Our target is a MORN repeat protein from Pseudonocardiaceae: MRVSSDETTMDSTSRVLHHGRPFTGELVDTDEEGSTVAITTYAYGIEHGPQQEWYANGAKQLKGQCERGAAVGEWRRWHPNGQLAEYNLFNKYGELLRLQRWDDAGTLLEDRGSGVTRSL

Our starting nanobody, numbered sequentially like the target: QVQLVESGGGLVQAGGSLRLSCAASGFSVGSFNMAWFRRAPGKEREFVAYIYAMVRRTEYTDSVKGRFTISRDHAKNTVSLQMNSLRPEDTAVYYCAKRDYIDDEVKVYWGQGTRVTVSA

This is the structural model for those sequences.
């Protein structure tokens, strides 16, 4: 099910509600001109599945996924010109394992890894 | 150990502004969704604002939309709430919160709170 973010609310435990119930489906955000700028996926009011954002012109801006409210795996963000801006690697618990950042010319600005890794 | 410490509360006249800050330790504010809640005298704690970790998305309760802005600072590991055009009805203890998902349940971690009093 796909709904607009304007049709949702949030409860006292930060779950997304649609028609007063915890939402399962895709939440769509649009800009002032009606262009889709984000699609976020939920299960029972909690982020679960693909998470994507776009610039107004349709260029990709952010891509990743959540499991049970935590960012997991690989997340990428791009500059408006299409250059990779940020790479994040999360473990299953949402802990950041690696972070890399670039400017819009592709110059590496930051590269950090966690000193602690949890494998499952 | 997760710890959240709010600051920046105080007494302000209606129409004024305050900026609240939440210092986080034991986790990165960039890796988790963060929220502000408030408790007015004689009332239950209610949702105020929510900021997502990775997606560029914020949520606000209707009564504060257009007046309050939630933001984060990765370098300082803080989450802030800019409160403009304050009203007496905004008088409350404000809490910073982190949502966690444990044993198929949402659990919310709270700070000690910072008091905001808005005089007529």
């Amino acid at each position: 099910m796909r709904v607009s973010s304007d049709e949702t609310t949030m409860d006292s435990t930060s779950r997304v509600l649609h028609h007063g119930r915890p939402f399962t489906g895709e939440l769509v955000d649009t800009d002032e001109e009606g262009s889709t700028v984000a699609i976020t996926t939920y299960a029972y009011g909690i982020e679960h599945g693909p998470q994507q954002e776009w610039y107004a012109n349709g260029a990709k801006q952010l891509k990743g996924q959540c499991e049970r409210g935590a960012a997991v795996g690989e997340w990428r963000r791009w500059h408006p010109n299409g250059q990779l801006a940020e790479y994040n690697l999360f473990n299953k618990y949402g802990e950041l394992l690696r972070l890399q950042r670039w400017d819009d010319a592709g110059t590496l600005l930051e590269d950090r890894g966690s000193g602690v890794t949890r494998s499952l | 150990q997760v710890q959240l410490v709010e600051s920046g509360g105080g007494l302000v006249q209606a129409g004024g502004s305050l900026r609240l800050s939440c210092a986080a330790s034991g986790f990165s504010v960039g890796s988790f969704n963060m929220a502000w809640f408030r408790r007015a005298p004689g009332k239950e704690r209610e949702f105020v604002a929510y900021i997502y970790a990775m997606v560029r998305r914020t949520e606000y309760t209707d009564s504060v939309k257009g007046r309050f802005t939630i933001s984060r600072d990765h370098a300082k590991n803080t989450v802030s709430l800019q409160m403009n055009s304050l009203r007496p009805e905004d008088t409350a203890v404000y809490y910073c919160a982190k949502r966690d998902y444990i044993d198929d349940e949402v659990k919310v971690y709270w700070g000690q709170g910072t008091r905001v009093t808005v005089s007529a």

Every structure and binding effect here is computed rather than measured, and may be mistaken.

## Variant 1: D104→V

What D104→V does to predicted binding is leave it about as it is. Neither the aspartate nor the valine at this CDR3 position holds a steady contact with the target, which may be why removing the charge matters so little. The starting sequence remains our working design.

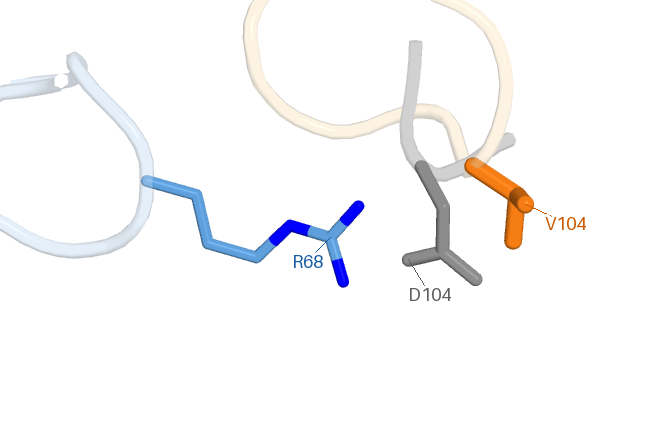
D104→V near target R68, with the old side chain gray, the new one orange and target residues blue. In every panel, a dashed line is a polar contact in that particular model; the text counts only contacts that most of the models share.

## Variant 2: S31→L

According to the prediction, the S31→L variant binds worse than the working design. The serine, in CDR1, rests against target F90, and with leucine the binder has no reliable placement. Leucine would normally suit an aromatic neighbor, so we might suspect a lack of room. We keep serine.

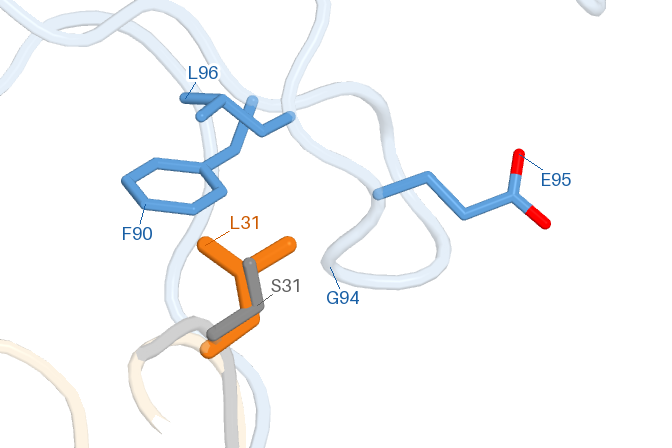
S31→L laid onto the earlier design's pose, beside target F90, G94 and L96.

## Variant 3: M54→I

Given M54→I, predicted binding drops. This CDR2 methionine lies against target W75 and F90, while its backbone hydrogen bonds to target R77. The isoleucine variant cannot be placed with confidence. Both residues are hydrophobic, so the difference is probably shape: isoleucine branches early and lacks methionine's flexible reach.

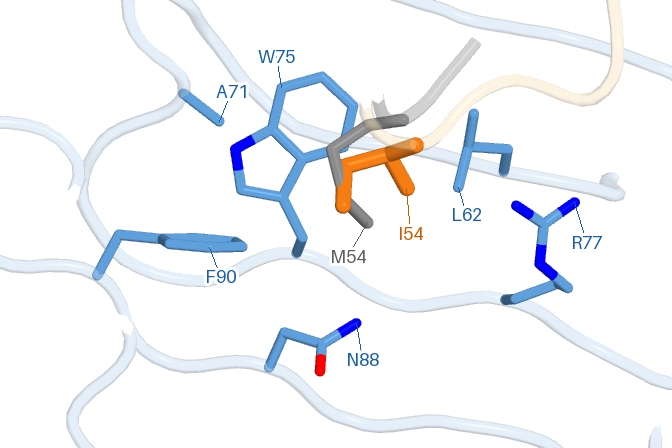
M54→I among target W75, R77 and F90.

## Variant 4: M54→I and R99→L

As a result of M54→I with R99→L, predicted affinity is lost. In CDR3, R99 forms a salt bridge with target E47 and a hydrogen bond to the backbone of target S14. A leucine side chain can do neither, and no dependable pose emerges. But M54→I was unfavorable alone, so we cannot say what the leucine costs.

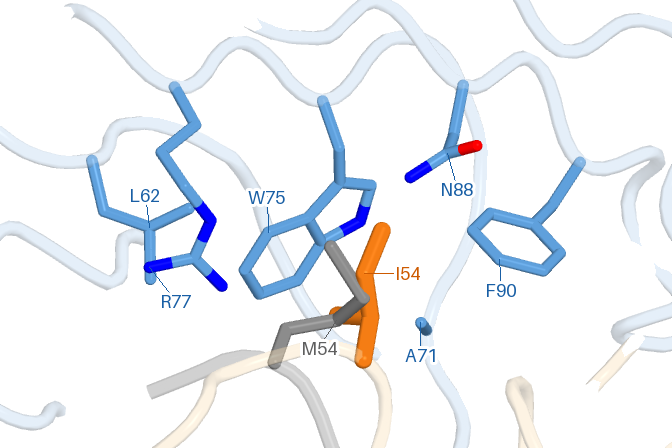
The M54→I half of the pair, near target W75, R77 and F90.

## Variant 5: Y52→S and R99→K

Introducing Y52→S and R99→K is expected to leave binding roughly intact. In CDR2, the tyrosine hydrogen bonds to target Y42 and leans on target E47, whereas serine only grazes E47. Lysine at 99 gives up the salt bridge but hydrogen bonds to the backbone of target S12 and T13. The binder shifts, and its framework F37 leaves target S12. Gains and losses seem to cancel, and we adopt neither replacement.

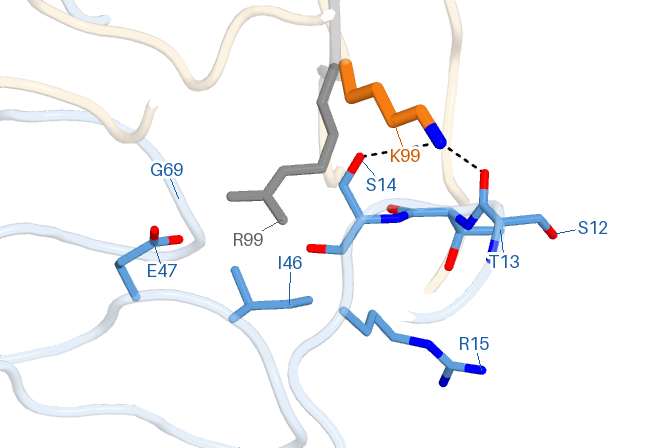
R99→K beside target S12, T13, S14 and E47.

## Variant 6: V106→S

As a variant of the working design, V106→S is predicted to be about equally effective. The CDR3 valine touches target R15 and I46, while serine finds no lasting partner. Binder R99 also moves its hydrogen bond from the backbone of target S14 to that of T13 and loses its salt bridge. These contacts appear negotiable in this pose. We stay with valine.

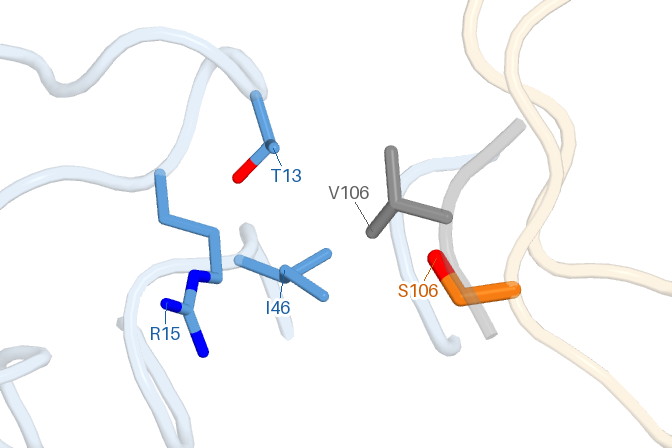
V106→S near target T13, R15 and I46.

## Variant 7: R57→P

What R57→P does to modelled binding is weaken it. The CDR2 arginine makes a salt bridge with target D29, and with proline the pose becomes uncertain. Proline both removes the positive charge and constrains the backbone, and either could be responsible.

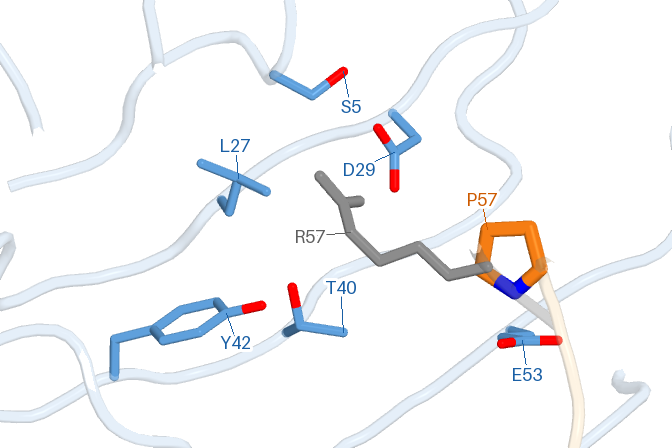
R57→P near target D29, T40 and Y42.

## Variant 8: M54→W and R99→H

According to the prediction, the variant with M54→W and R99→H binds far worse than the working design. We have no trustworthy pose to inspect. Tryptophan may be too bulky for methionine's place against target W75 and F90, and the shorter, mostly neutral histidine may be a poor partner for target E47. We cannot separate the two effects.

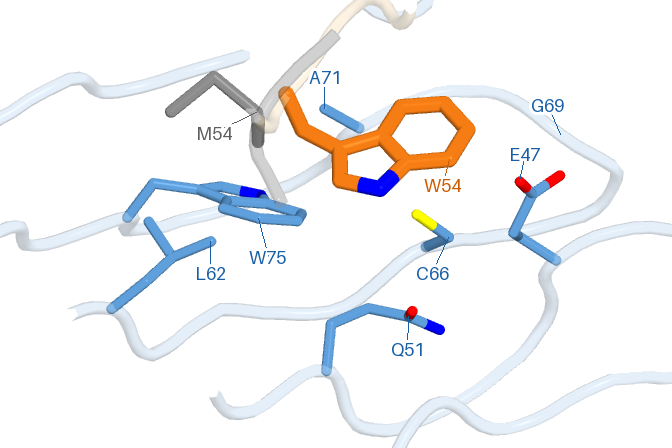
M54→W among target L62, A71 and W75.

## Variant 9: R56→S

Given R56→S, predicted binding rises. At this CDR2 position, arginine hydrogen bonds to target E53 only through its backbone. Serine keeps that bond and adds its own hydroxyl as a donor. You might expect arginine to suit a glutamate better, but it forms no salt bridge here, and a short, well-placed polar group seems more useful. R56→S enters the working design.

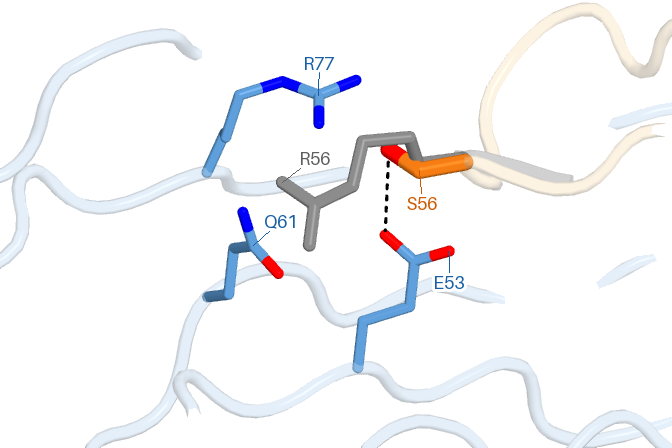
R56→S beside target E53, Q61 and R77.

## Variant 10: F32→N

As a result of F32→N, computed affinity is neither clearly gained nor lost. The CDR1 phenylalanine only brushes target G94, and asparagine makes no persistent contact. In this pose there is apparently little to lose, and we retain phenylalanine.

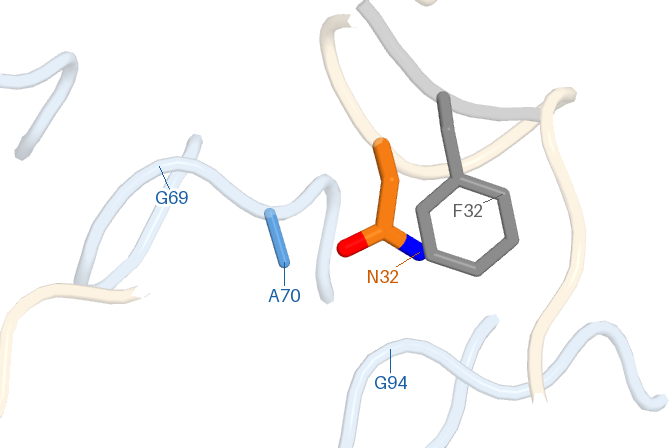
F32→N near target G69, A70 and G94.

## Variant 11: S31→A

Introducing S31→A is predicted to raise binding greatly. In the working design, serine only skims target G94 and L96. Alanine settles against target F90 and G94, and its backbone hydrogen bonds to the backbone of target A71.

The whole binder shifts. Its F32 now meets target A70, its V106 reaches target T13, and its V55 trades target T40 for W75. Binder Y52 lets go of target Y42, and binder M54 of target L62. Recall the leucine at 31: a side chain that is both small and nonpolar probably lets the backbones approach. We carry S31→A forward.

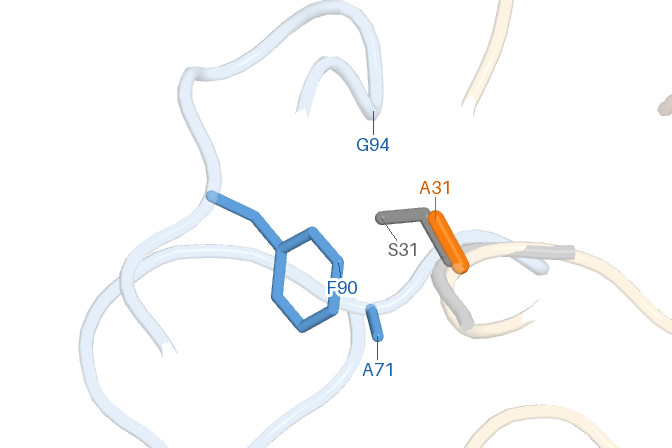
S31→A with the old binder laid onto the new pose, beside target A71, F90 and G94.

## Variant 12: G30→L and R57→K

As a variant of the working design, G30→L with R57→K is a comparable binder in the prediction. In CDR1, leucine rests on target F90, which glycine hardly reaches. At 57, arginine's hydrogen bond to target Y42 gives way to a lysine salt bridge with target D29. Binder D104 loses a salt bridge it now makes with target R68. These changes may offset one another, and we leave the pair aside.

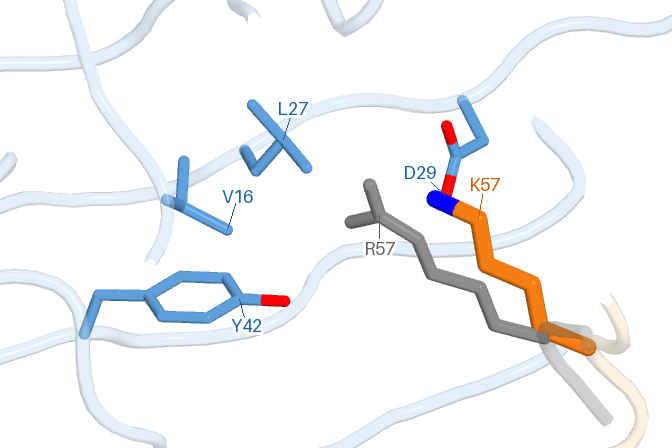
R57→K near target L27, D29 and Y42.

## Variant 13: V55→T

What V55→T does to predicted binding is weaken it sharply. The CDR2 valine sits against target L62 and W75, while threonine keeps only L62. The salt bridge from binder D104 to target R68 also disappears. Threonine is nearly valine's shape, with a hydroxyl in place of a methyl, so the likely cost is putting a polar group on a hydrophobic patch.

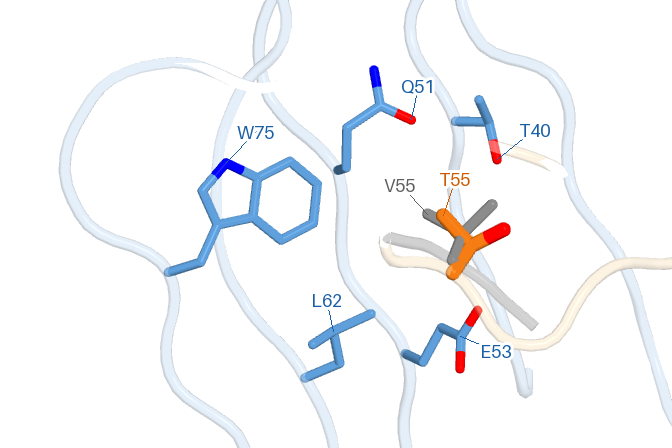
V55→T beside target E53, L62 and W75.

## Variant 14: F32→L and A53→T

According to the prediction, the variant with F32→L and A53→T binds far worse than the working design. Phenylalanine spans target A70 and G94, but leucine reaches only A70. In CDR2, alanine lightly touches target A71 and W75, and threonine just W75. Such modest changes do not explain so large a loss, and we cannot assign it to either replacement.

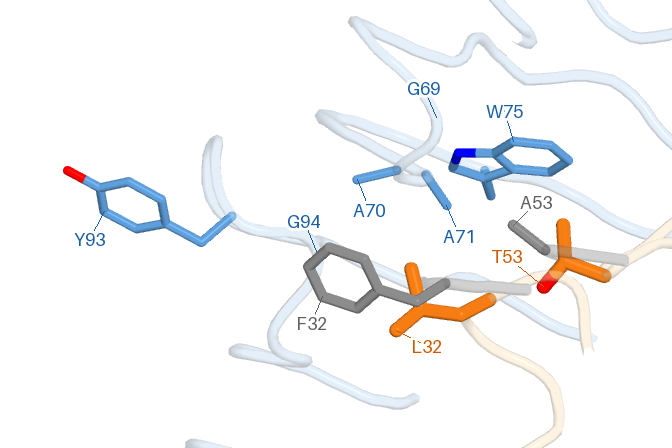
F32→L and A53→T near target A70, A71, W75 and G94.

## Variant 15: G30→L and T58→I

Given G30→L and T58→I, modelled binding rises. Leucine again lies against target F90, and binder Y50 gains contact with target S12. Position 58, in CDR2, has no stable target contact before or after. It is tempting to credit the leucine, but its earlier pairing brought no gain, and neither replacement appears alone. Both join the working design.

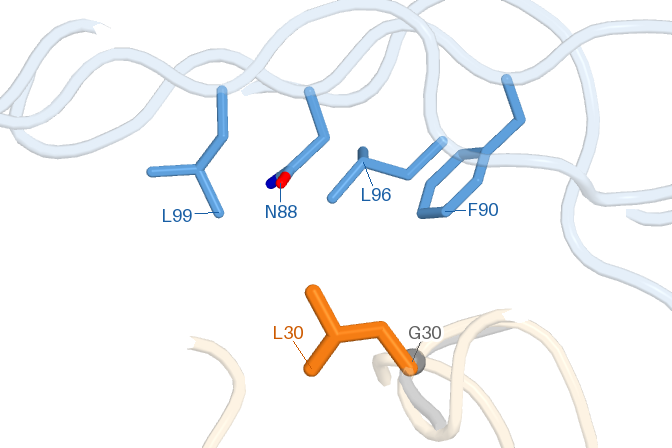
G30→L among target N88, F90, L96 and L99.

## Variant 16: S28→D and F32→I

As a result of S28→D and F32→I, both in CDR1, predicted affinity is lost. Aspartate presses on target L96, which serine only grazes, while isoleucine keeps target A70 but loses G94. Farther off, binder N33 and Y50 lose hydrogen bonds to target S14 and S12, and binder F47 leaves target M10. The ring at 32 may help seat the current pose, though the aspartate could share the blame.

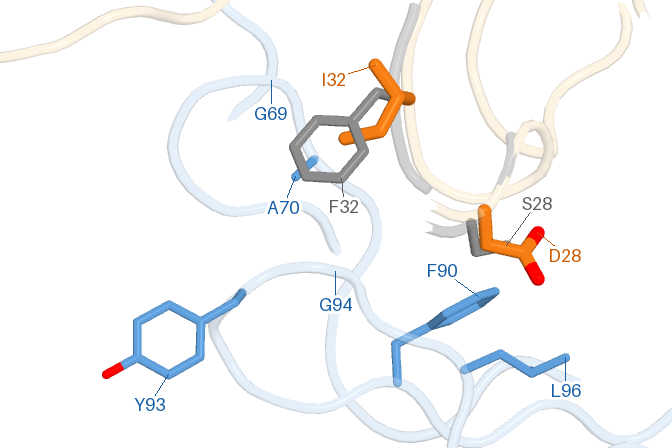
S28→D and F32→I near target A70, F90, G94 and L96.

## Variant 17: A53→F

Introducing A53→F is expected to lower binding. Where alanine scarcely meets the target, phenylalanine contacts target E47, Q51, C66 and W75, and binder S28, M54 and V55 gain contacts too. Yet the same links from binder N33, F47 and Y50 to target S14, M10 and S12 disappear. Bulk here plausibly buys local contact at the expense of the fit elsewhere.

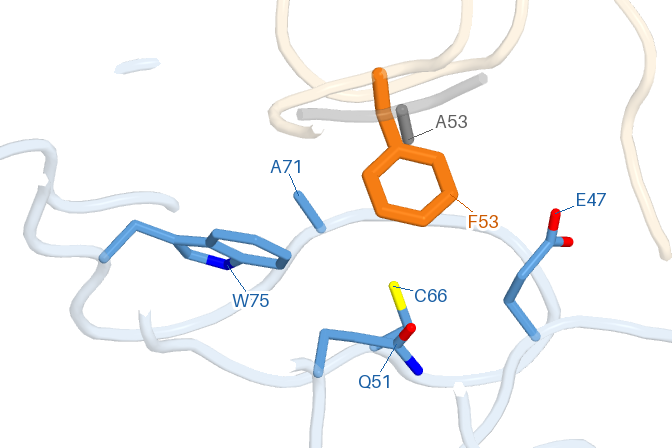
A53→F among target E47, Q51, C66 and W75.

## Variant 18: S56→G and R57→K

As a variant of the working design, S56→G with R57→K is predicted to be a weaker binder. Serine hydrogen bonds to target E53, and arginine now combines a salt bridge to target D29 with hydrogen bonds to target T40 and Y42. Neither glycine nor lysine holds on to the target. Losing this polar network probably outweighs the contacts gained by binder S28 and M54.

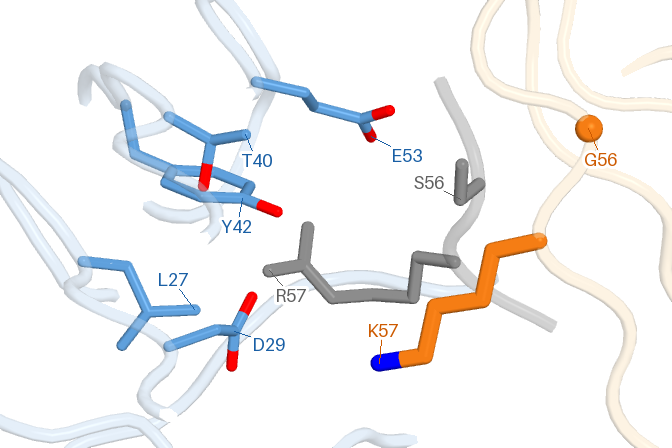
S56→G and R57→K near target D29, T40, Y42 and E53.

## Variant 19: M54→S

What M54→S does to computed binding is weaken it. Serine preserves the backbone hydrogen bond to target R77 and still touches target W75, but no longer reaches F90. New hydrogen bonds from binder S28 and S56 to target G94 and R77 apparently cannot make up for methionine's long nonpolar chain. We keep methionine.

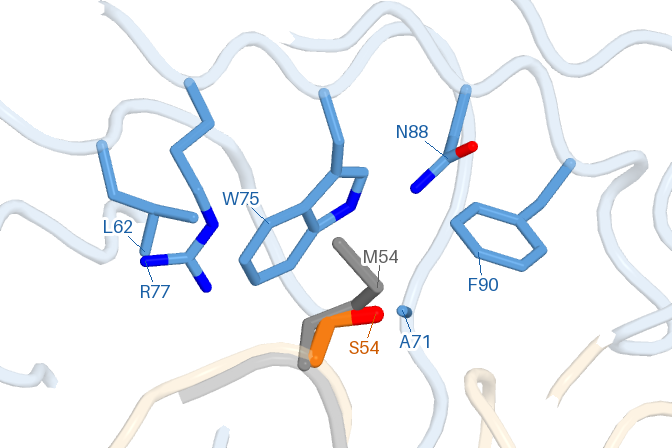
M54→S beside target W75, R77 and F90.

## What this target wants

Our best design carries G30→L, S31→A, R56→S and T58→I, and is predicted to bind far better than the start, with a confidently modelled interface: QVQLVESGGGLVQAGGSLRLSCAASGFSVLAFNMAWFRRAPGKEREFVAYIYAMVSRIEYTDSVKGRFTISRDHAKNTVSLQMNSLRPEDTAVYYCAKRDYIDDEVKVYWGQGTRVTVSA

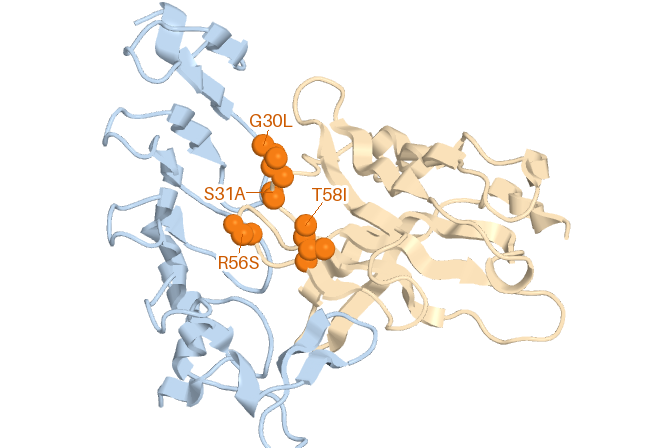
The whole final complex, with the target pale blue, the binder pale orange and side chains that differ from the start as orange spheres.

The predictions favor closely fitted nonpolar residues over target L62, W75 and F90: a flexible methionine at binder position 54, valine at 55, and a small alanine at 31, where the two backbones pair. Binder L30 extends that cover, though its benefit shows only together with I58. Next door, they favor serine at 56 for target E53, and retaining arginine at 57 for target D29, T40 and Y42.

Binder N33, Y50, Y52 and R99 engage the target's S12 to S14 loop and E47, with binder F47 and E59 on target M10, binder Y101 on target I46 and R68, and binder H74 on target L99 and E110. Most of these go untested, while positions 104 and 106, and the pairing of serine at 52 with lysine at 99, show some tolerance in the starting design.

The predictions argue against bulk at binder positions 31 and 53, a hydroxyl at 55, proline at 57, and shorter, branched or bulkier residues at 54. Once alanine is at 31, they also favor keeping the ring at 32, although that evidence, like that against bulk at 54, comes only from paired replacements.